# Mutations in a nanobody directed at a Demequina Roadblock/LC7 protein

The target is a Roadblock/LC7 domain-containing protein from Demequina.

Target sequence: MIIPKHGLLASAQIKRAVPGVTRVLLARTDGIAVYDDATLADRDTGAAVSATLIGLATSAAGALRLGRLDAVTLHTSAGLVVVQPIDSAHVLAAIAHEDIDVARLREVVGEAVLPLLGRWRVGVGA

Starting nanobody, numbered sequentially along the chain: QVQLVESGGGLVQAGGSLRLSCAASGSISDVLFLGWYRQAPGKQRELVAAIFGPDDLEYADSVKGRFTLSRDNAKNTVYLQMNSLKPEDTAVYYCNVIDKTSYWGQGTQVTVSS

Backbone model:
Amino acid sequence: MIIPKHGLLASAQIKRAVPGVTRVLLARTDGIAVYDDATLADRDTGAAVSATLIGLATSAAGALRLGRLDAVTLHTSAGLVVVQPIDSAHVLAAIAHEDIDVARLREVVGEAVLPLLGRWRVGVGA
Amino acid sequence: QVQLVESGGGLVQAGGSLRLSCAASGSISDVLFLGWYRQAPGKQRELVAAIFGPDDLEYADSVKGRFTLSRDNAKNTVYLQMNSLKPEDTAVYYCNVIDKTSYWGQGTQVTVSS
């Protein structure tokens, strides 16, 4: 169901809404990239890292009795990364420079993924 | 803000044709995505046909060869020509336009009787 064009669309939408975003990738939870803005060499690393982060964070949320994982945010000296599960088999990661509003980025990522899965909230467009 | 109004739905016998229209209140010439989704009762919304970027057309396998997506940028309108309709095409059809955010129409009912 999810194809590379879905990742391309999500990347374009996120970058239009949040200009500080420099890279978006869409990966399977087994670490295989579906779409990545980066070169082929960087794609393998980014997809695998994103899948690993979600797997570990999901386990941590369970072990700490925190319920369902919503997102993982990494704050670094060179920027930040938001990784969100899309469904049981896919994750989306957005990489941005450090001056980005994290809450805004999470909102935009969430909006970008809903149409890709053929889902919407009740009242969308009303 | 962009408002979308779908039209052209209705009741049609199997094998028949309908043409859906989606009129946008603003320009659609520089959007990221123009497409049609459909939703049958009790099922999830599924992509039917789309234009990614300026001219990259995609169709669901179930409608390939039967449905044709087109656009008229001067009229800010997207069209879905549906031929050789089958009962399984019965659904509410929604127009979707994506730029910075996602815009949806209210939907138009298509009912295909056998």

All structures and binding effects described here come from prediction, not from laboratory measurement.

## Asn30 and Phe32

With asparagine in place of Asp30 and phenylalanine in place of Leu32, both in the binder's CDR1, computed binding goes down. Neither this mutant nor the starting nanobody docks convincingly, so contacts cannot explain the difference. The starting sequence remains the current lead.

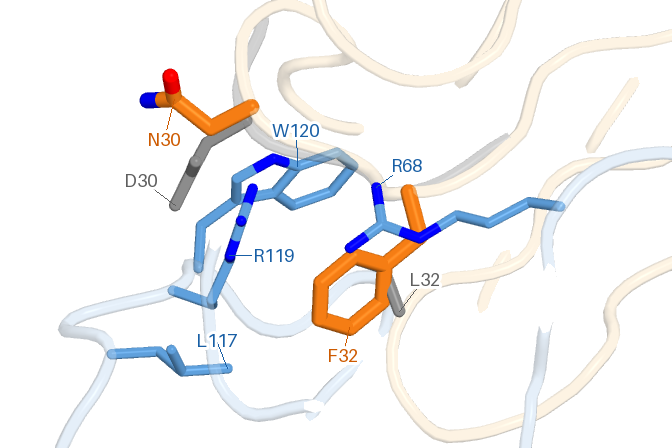
Asn30 and Phe32 (orange) appear with the old side chains (gray) and target Arg68, Leu117, Arg119 and Trp120 (blue), the old binder laid onto the new pose. Only one of the repeated predictions is pictured each time, with dashes for its possible hydrogen bonds; the text goes by what most predictions agree on, which may be fewer bonds.

## Ala100, His101 and Thr102

Alanine in place of Lys100, histidine in place of Thr101 and threonine in place of Ser102 give a better predicted binder. A defined pose emerges, with these CDR3 residues against helical parts of the target. Ala100 lies on target Arg16 and Ala17, and His101 hydrogen-bonds to target Glu111. Thr102 bonds to target Gln13 and, through its backbone, to the same glutamate. Removing a positive lysine beside an arginine may help, though no mutation is tested alone. All three are carried forward.

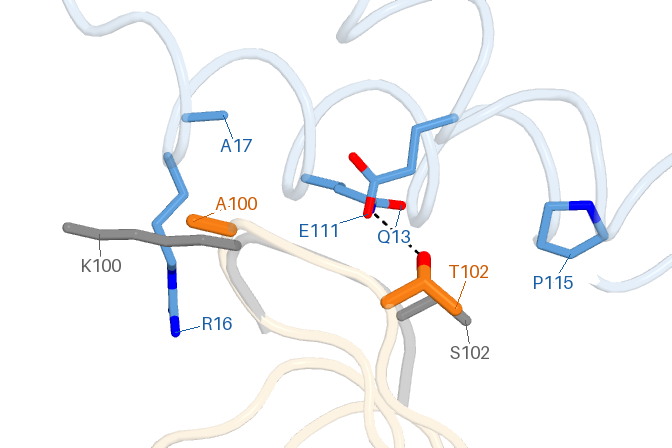
Ala100 and Thr102 are shown with target Gln13, Arg16, Ala17, Glu111 and Pro115.

## Tyr30, Arg52 and Gly100

A mutant with tyrosine in place of Asp30, arginine in place of Phe52 and glycine in place of Ala100 comes out far behind in the prediction. It has no reliable pose. In the current lead, Phe52 of CDR2 rests on target Lys5 and Leu9, where arginine would bring like charges together. Glycine also removes the methyl group at 100, and either mutation could contribute.

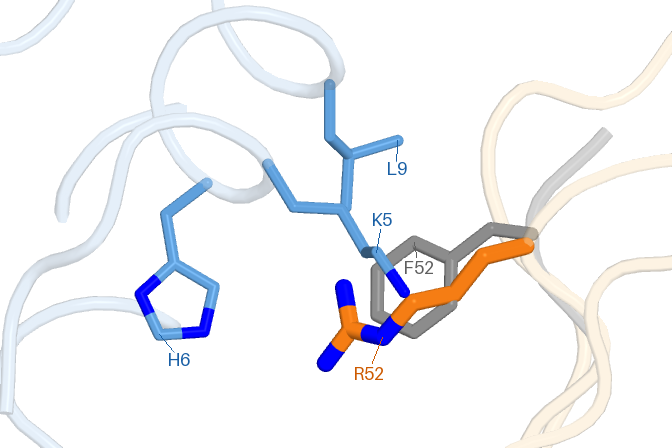
Arg52 is shown with target Lys5, His6 and Leu9, the mutant laid onto the earlier pose.

## Ile52 and Ile100

Predicted affinity is much lower with isoleucine in place of both Phe52 and Ala100. The model no longer places the binder with confidence. Branched isoleucine may be too bulky where alanine meets target Arg16 and Ala17, but the loss of the ring at 52 is not separated from this.

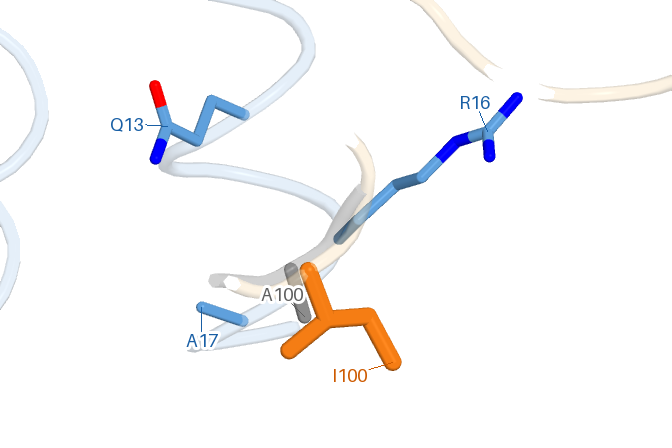
Ile100 is shown with target Gln13, Arg16 and Ala17.

## Gln33 and Leu53

Glutamine in place of Phe33 and leucine in place of Gly53 make a mutant that is superior by the score. Gln33 touches target Leu9 as phenylalanine did, and position 53 still lacks a stable partner. The gain may instead reflect a shift in pose. Framework Tyr37 now hydrogen-bonds to the backbone of target Pro115, framework Leu47 pairs backbones with target Gly118, and Phe52 reaches target Leu8. Although Asp99 stops packing against target Arg16, this becomes the current lead.

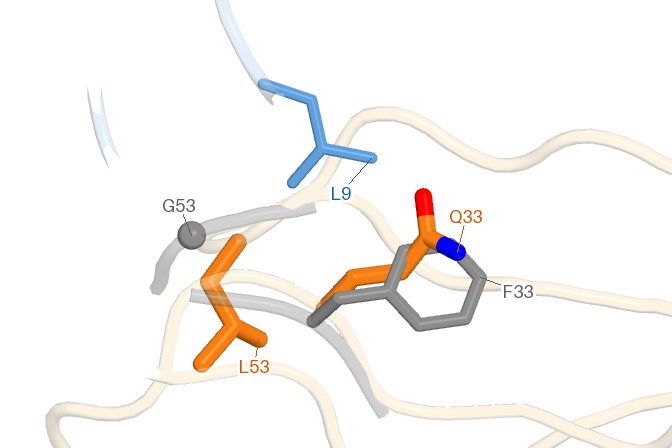
Gln33 and Leu53 are shown with target Leu9.

## Ile31 and Phe32

With isoleucine in place of Val31 and phenylalanine in place of Leu32, computed binding goes down sharply. The docking becomes uncertain. Val31 only grazes target Arg16, whereas Leu32 nestles among target Leu9, Ala12, Gln13 and Arg16. A rigid ring may suit that helical surface less well, although both mutations add bulk.

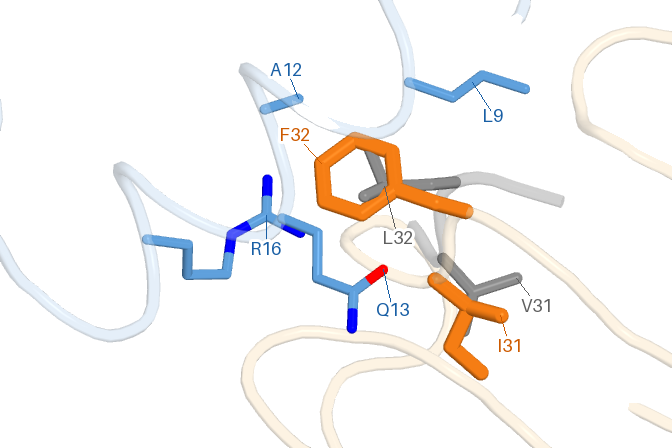
Ile31 and Phe32 are shown with target Leu9, Ala12, Gln13 and Arg16.

## Thr30, Trp52 and Leu100

Threonine in place of Asp30, tryptophan in place of Phe52 and leucine in place of Ala100 yield a far poorer predicted binder. No dependable pose remains. Larger side chains at 52, against target Lys5, Leu8 and Leu9, and at 100, against target Arg16 and Ala17, could each crowd the interface.

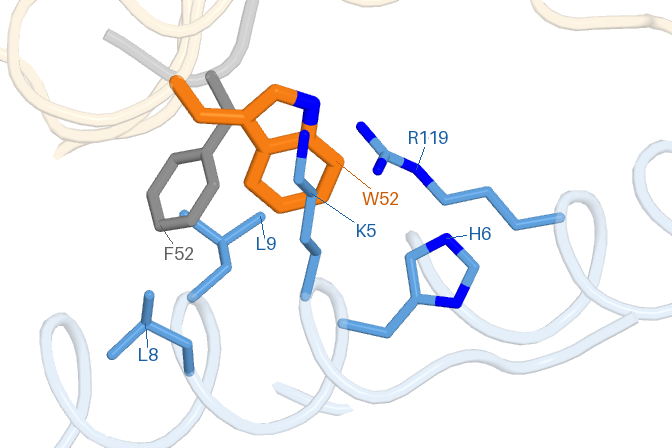
Trp52 is shown with target Lys5, His6, Leu8, Leu9 and Arg119.

## Ile31 and Glu99

The mutant with isoleucine in place of Val31 and glutamate in place of Asp99 is far inferior by the score. Glu99 keeps the charge but loses the salt bridge to target Arg16, merely brushing target Gln13. The longer side chain apparently misses its partner. Ile31 adds no contact, and the backbone bond between Leu47 and target Gly118 disappears.

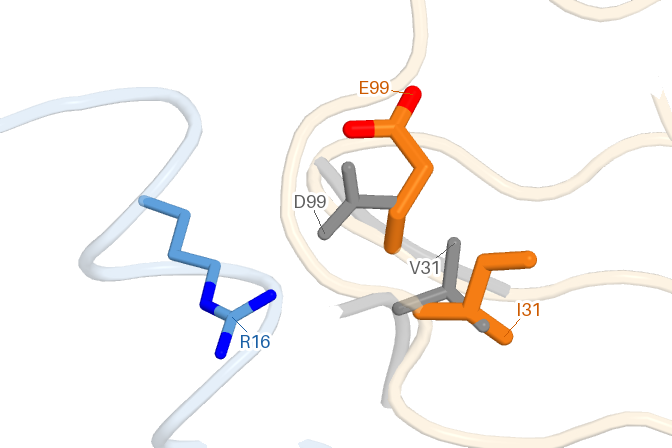
Ile31 and Glu99 are shown with target Arg16.

## Phe32, Lys33 and Ser99

Phenylalanine in place of Leu32, lysine in place of Gln33 and serine in place of Asp99 leave predicted affinity much lower. The mutant has no settled pose. It alters the leucine's helix contact, puts a charge by hydrophobic target Leu9 and removes the acid paired with target Arg16, so the cause is unresolved.

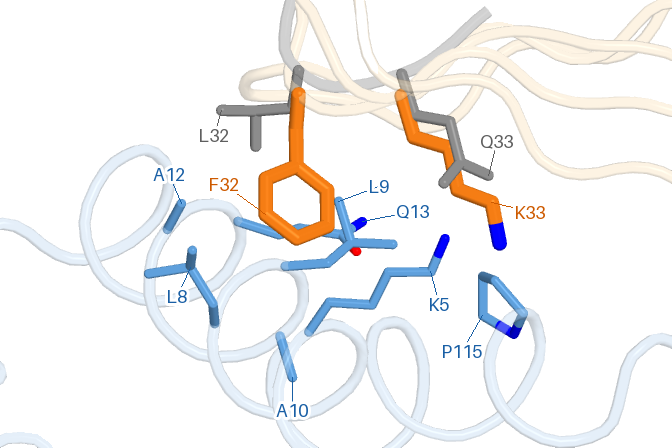
Phe32 and Lys33 are shown with target Leu9, Ala12, Gln13 and neighbors, the mutant laid onto the earlier pose.

## Tyr32 and Ser100

With tyrosine in place of Leu32 and serine in place of Ala100, the mutant falls far behind in the prediction. Its placement is unreliable. Both mutations put hydroxyl groups where nonpolar side chains meet the helix around target Arg16, and burying these without partners may be costly.

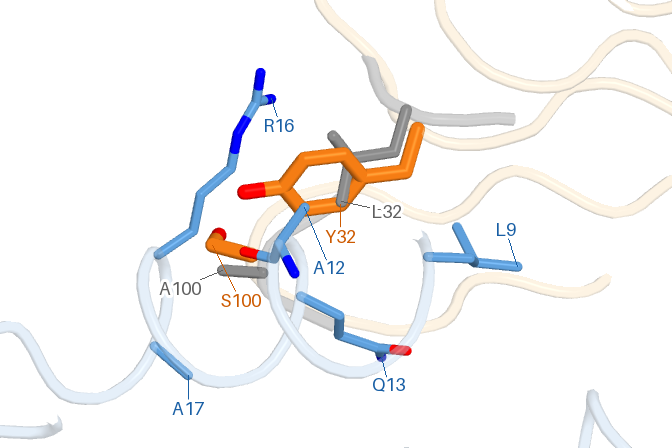
Tyr32 and Ser100 are shown with target Leu9, Ala12, Gln13, Arg16 and Ala17, the mutant laid onto the earlier pose.

## Thr100 and Arg101

Computed binding goes down with threonine in place of Ala100 and arginine in place of His101. Thr100 retains alanine's contacts with target Arg16 and Ala17. Arg101 replaces histidine's hydrogen bond and packing at target Glu111 with a salt bridge. The new charge pair evidently does not compensate, perhaps for lost packing or the added bulk at 100.

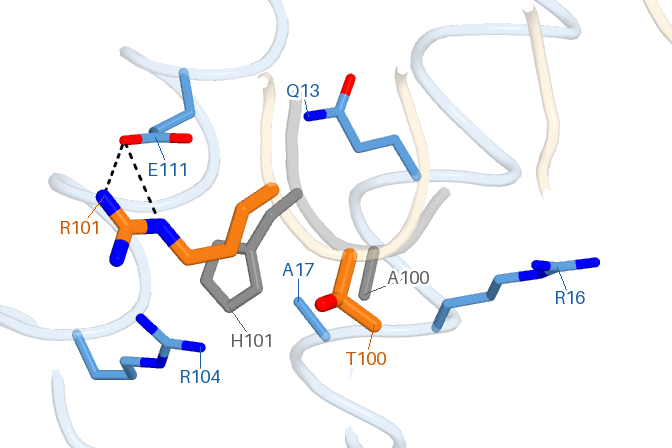
Thr100 and Arg101 are shown with target Gln13, Arg16, Ala17, Arg104 and Glu111.

## Ser32 and Ala56

Serine in place of Leu32 and alanine in place of Asp56 produce a much poorer predicted binder. The pose is no longer well defined. Serine probably cannot cover the helical patch that leucine occupies, and alanine cannot form the salt bridge from CDR2 to target Lys5.

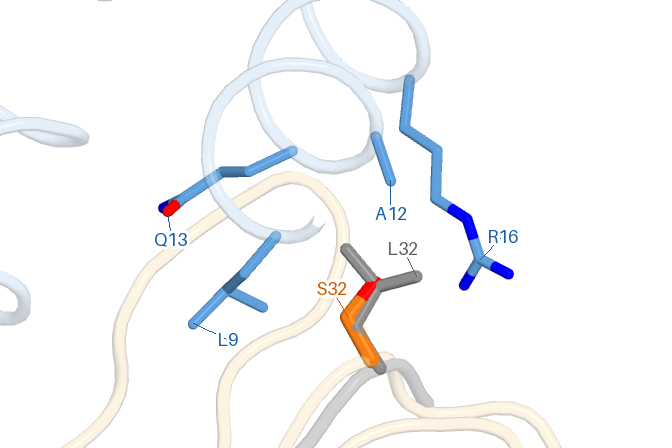
Ser32 is shown with target Leu9, Ala12, Gln13 and Arg16, the mutant laid onto the earlier pose.

## Ile52 and Lys54

With isoleucine in place of Phe52 and lysine in place of Pro54, predicted affinity is much higher. Ile52 keeps only target Lys5 of phenylalanine's partners, and Lys54, like proline, makes no lasting contact. Leu53 now settles on target Leu8, while Leu32 leaves target Leu9. The contacts hardly explain so large a gain, but removing proline may let CDR2 rearrange. Both mutations are kept. The earlier setback with Ile52 may therefore have come from Ile100 or the different background.

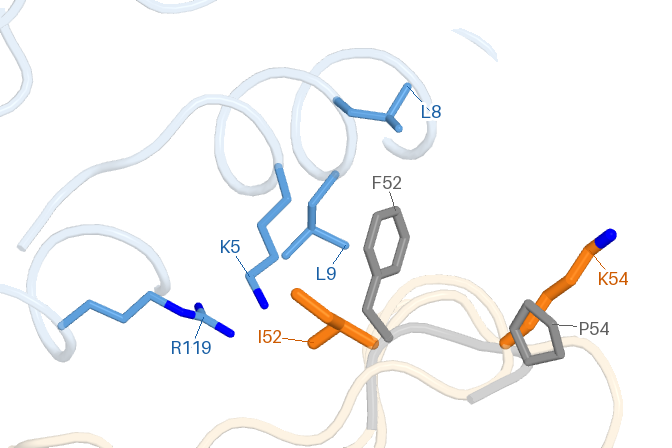
Ile52 and Lys54 are shown with target Lys5, Leu8, Leu9 and Arg119.

## Glu30 and Ser99

Glutamate in place of Asp30 and serine in place of Asp99 leave computed binding essentially unchanged. Both salt bridges to target Arg16 are lost, but Glu30 preserves the backbone hydrogen bond to it and Ser99 hydrogen-bonds to it as well. Neutral bonds appear sufficient here. The current lead is retained.

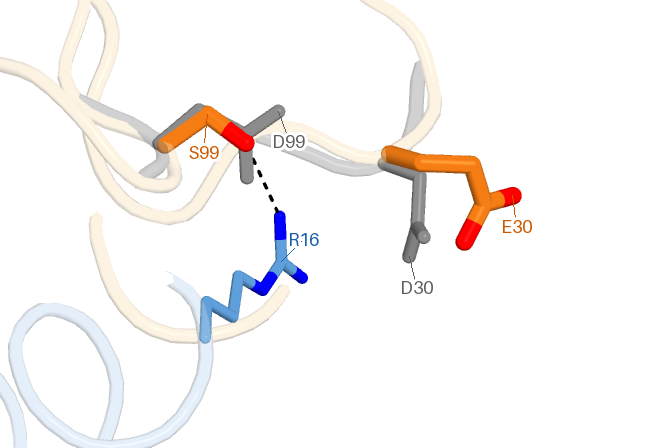
Glu30 and Ser99 are shown with target Arg16.

## Ala30 and Lys53

A mutant with alanine in place of Asp30 and lysine in place of Leu53 is markedly inferior by the score. Ala30 keeps the backbone bond to target Arg16 without the salt bridge, and Lys53 makes only glancing contact with target Leu8. Since the previous mutant tolerates losing that bridge, the lost hydrophobic contact is the likelier cause.

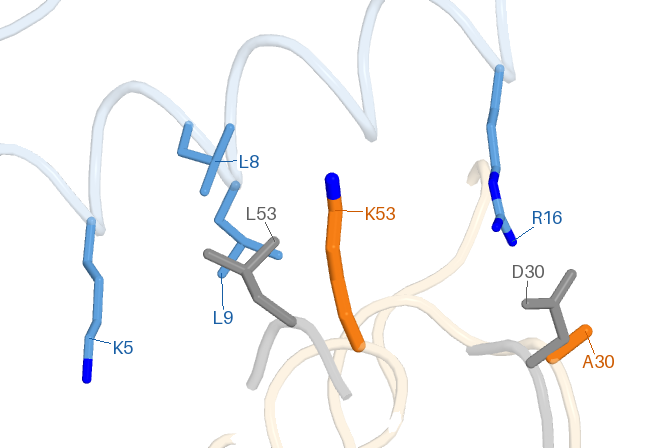
Ala30 and Lys53 are shown with target Lys5, Leu8, Leu9 and Arg16.

## Phe57 and Thr98

With phenylalanine in place of Leu57 and threonine in place of Ile98, the mutant comes out ahead in the prediction. Phe57 gives up leucine's faint contact with target Lys5. Thr98 stays against target Gln13 and Pro115 but releases target Leu9. Elsewhere, Thr102 gains packing on target Leu114 and Glu58 loses it on target Arg119. The smaller residue at 98 may let CDR3 sit closer, although the mutations are not separated. This becomes the current lead.

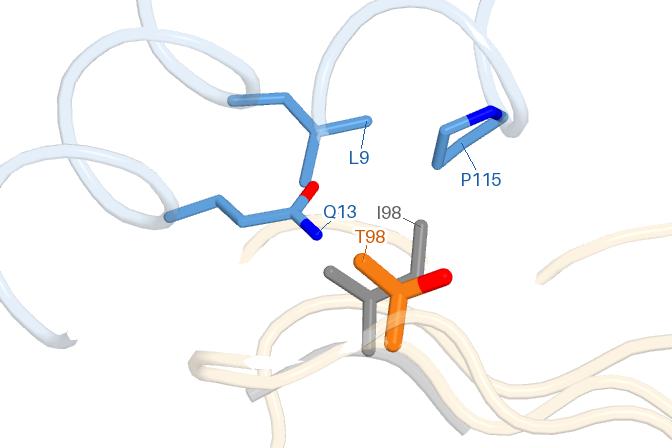
Thr98 is shown with target Leu9, Gln13 and Pro115.

## Phe32 and Tyr101

Predicted affinity is lower with phenylalanine in place of Leu32 and tyrosine in place of His101. Phe32 keeps leucine's contacts with target Ala12, Gln13 and Arg16, so a ring can be accommodated in this background. Tyr101 still lies against target Glu111 but hydrogen-bonds to target Arg104 instead, possibly an unfavorable exchange.

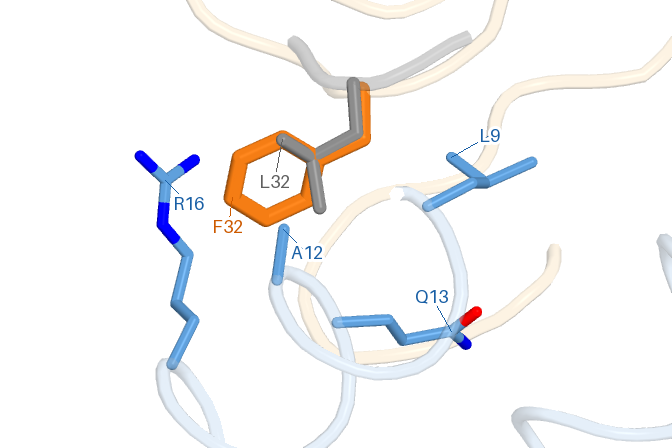
Phe32 is shown with target Leu9, Ala12, Gln13 and Arg16.

## Pro32 and Ile102

Proline in place of Leu32 and isoleucine in place of Thr102 send computed binding far down. Pro32 loses target Gln13. Ile102, lacking a hydroxyl, keeps only its contact with target Pro115, giving up the hydrogen bonds to target Gln13 and Glu111 and the packing on target Leu114. Tyr37 also detaches from target Pro115, and Asp56 stops packing against target Lys5, suggesting a broadly loosened interface.

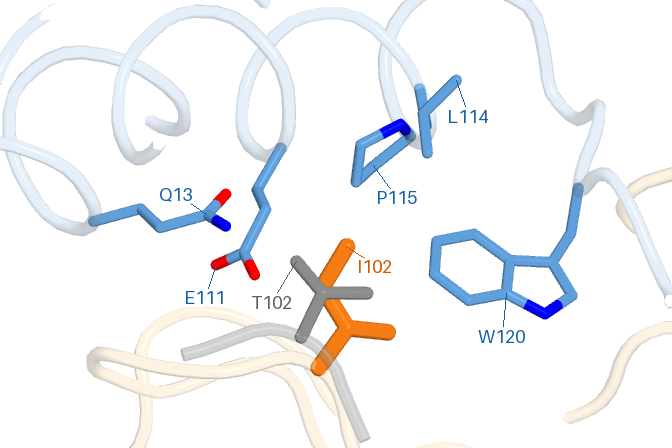
Ile102 is shown with target Gln13, Glu111, Leu114, Pro115 and Trp120.

## The final design and the target's preferences

The best design is the mutant that introduced Phe57 and Thr98. It also carries Gln33, Ile52, Leu53, Lys54, Ala100, His101 and Thr102. It has a confidently modelled interface and is a far better predicted binder than the starting nanobody.

Final sequence: QVQLVESGGGLVQAGGSLRLSCAASGSISDVLQLGWYRQAPGKQRELVAAIILKDDFEYADSVKGRFTLSRDNAKNTVYLQMNSLKPEDTAVYYCNVTDAHTYWGQGTQVTVSS

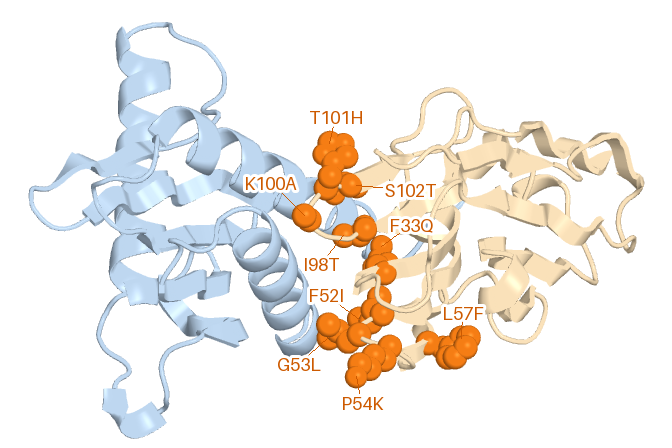
The final complex is shown with the target in pale blue, the binder in pale orange and the mutated side chains as orange spheres.

Because every mutant combines mutations, preferences at single positions are inferences. In CDR3, the predictions favor a small alanine at 100 against target Arg16 and Ala17, and histidine at 101 bonded to target Glu111. They favor threonine at 98 and 102, where the latter joins hydrogen bonds to target Gln13 and Glu111 with packing on target Leu114 and Pro115. Target Arg16 is met by the backbone at 30 and by a short polar side chain at 99, either aspartate or serine.

Along the helix near the target's N-terminus, the predictions favor leucine at 32, leucine at 53 on target Leu8, and the acids Asp56 and Glu58 paired with target Lys5. Isoleucine at 52 with lysine at 54 is preferred to the original pair. Gln33 and Glu58 engage target Arg119, while framework Tyr37, Gln44, Glu46 and Leu47 hold the target from Pro115 into the loop bearing Gly118 and Trp120.

The predictions disfavor every mutant that replaces Leu32, Ala100 or His101, as well as those with isoleucine at 31 or 102, arginine or tryptophan at 52, lysine at 33 or 53, alanine at 56, or glutamate at 99.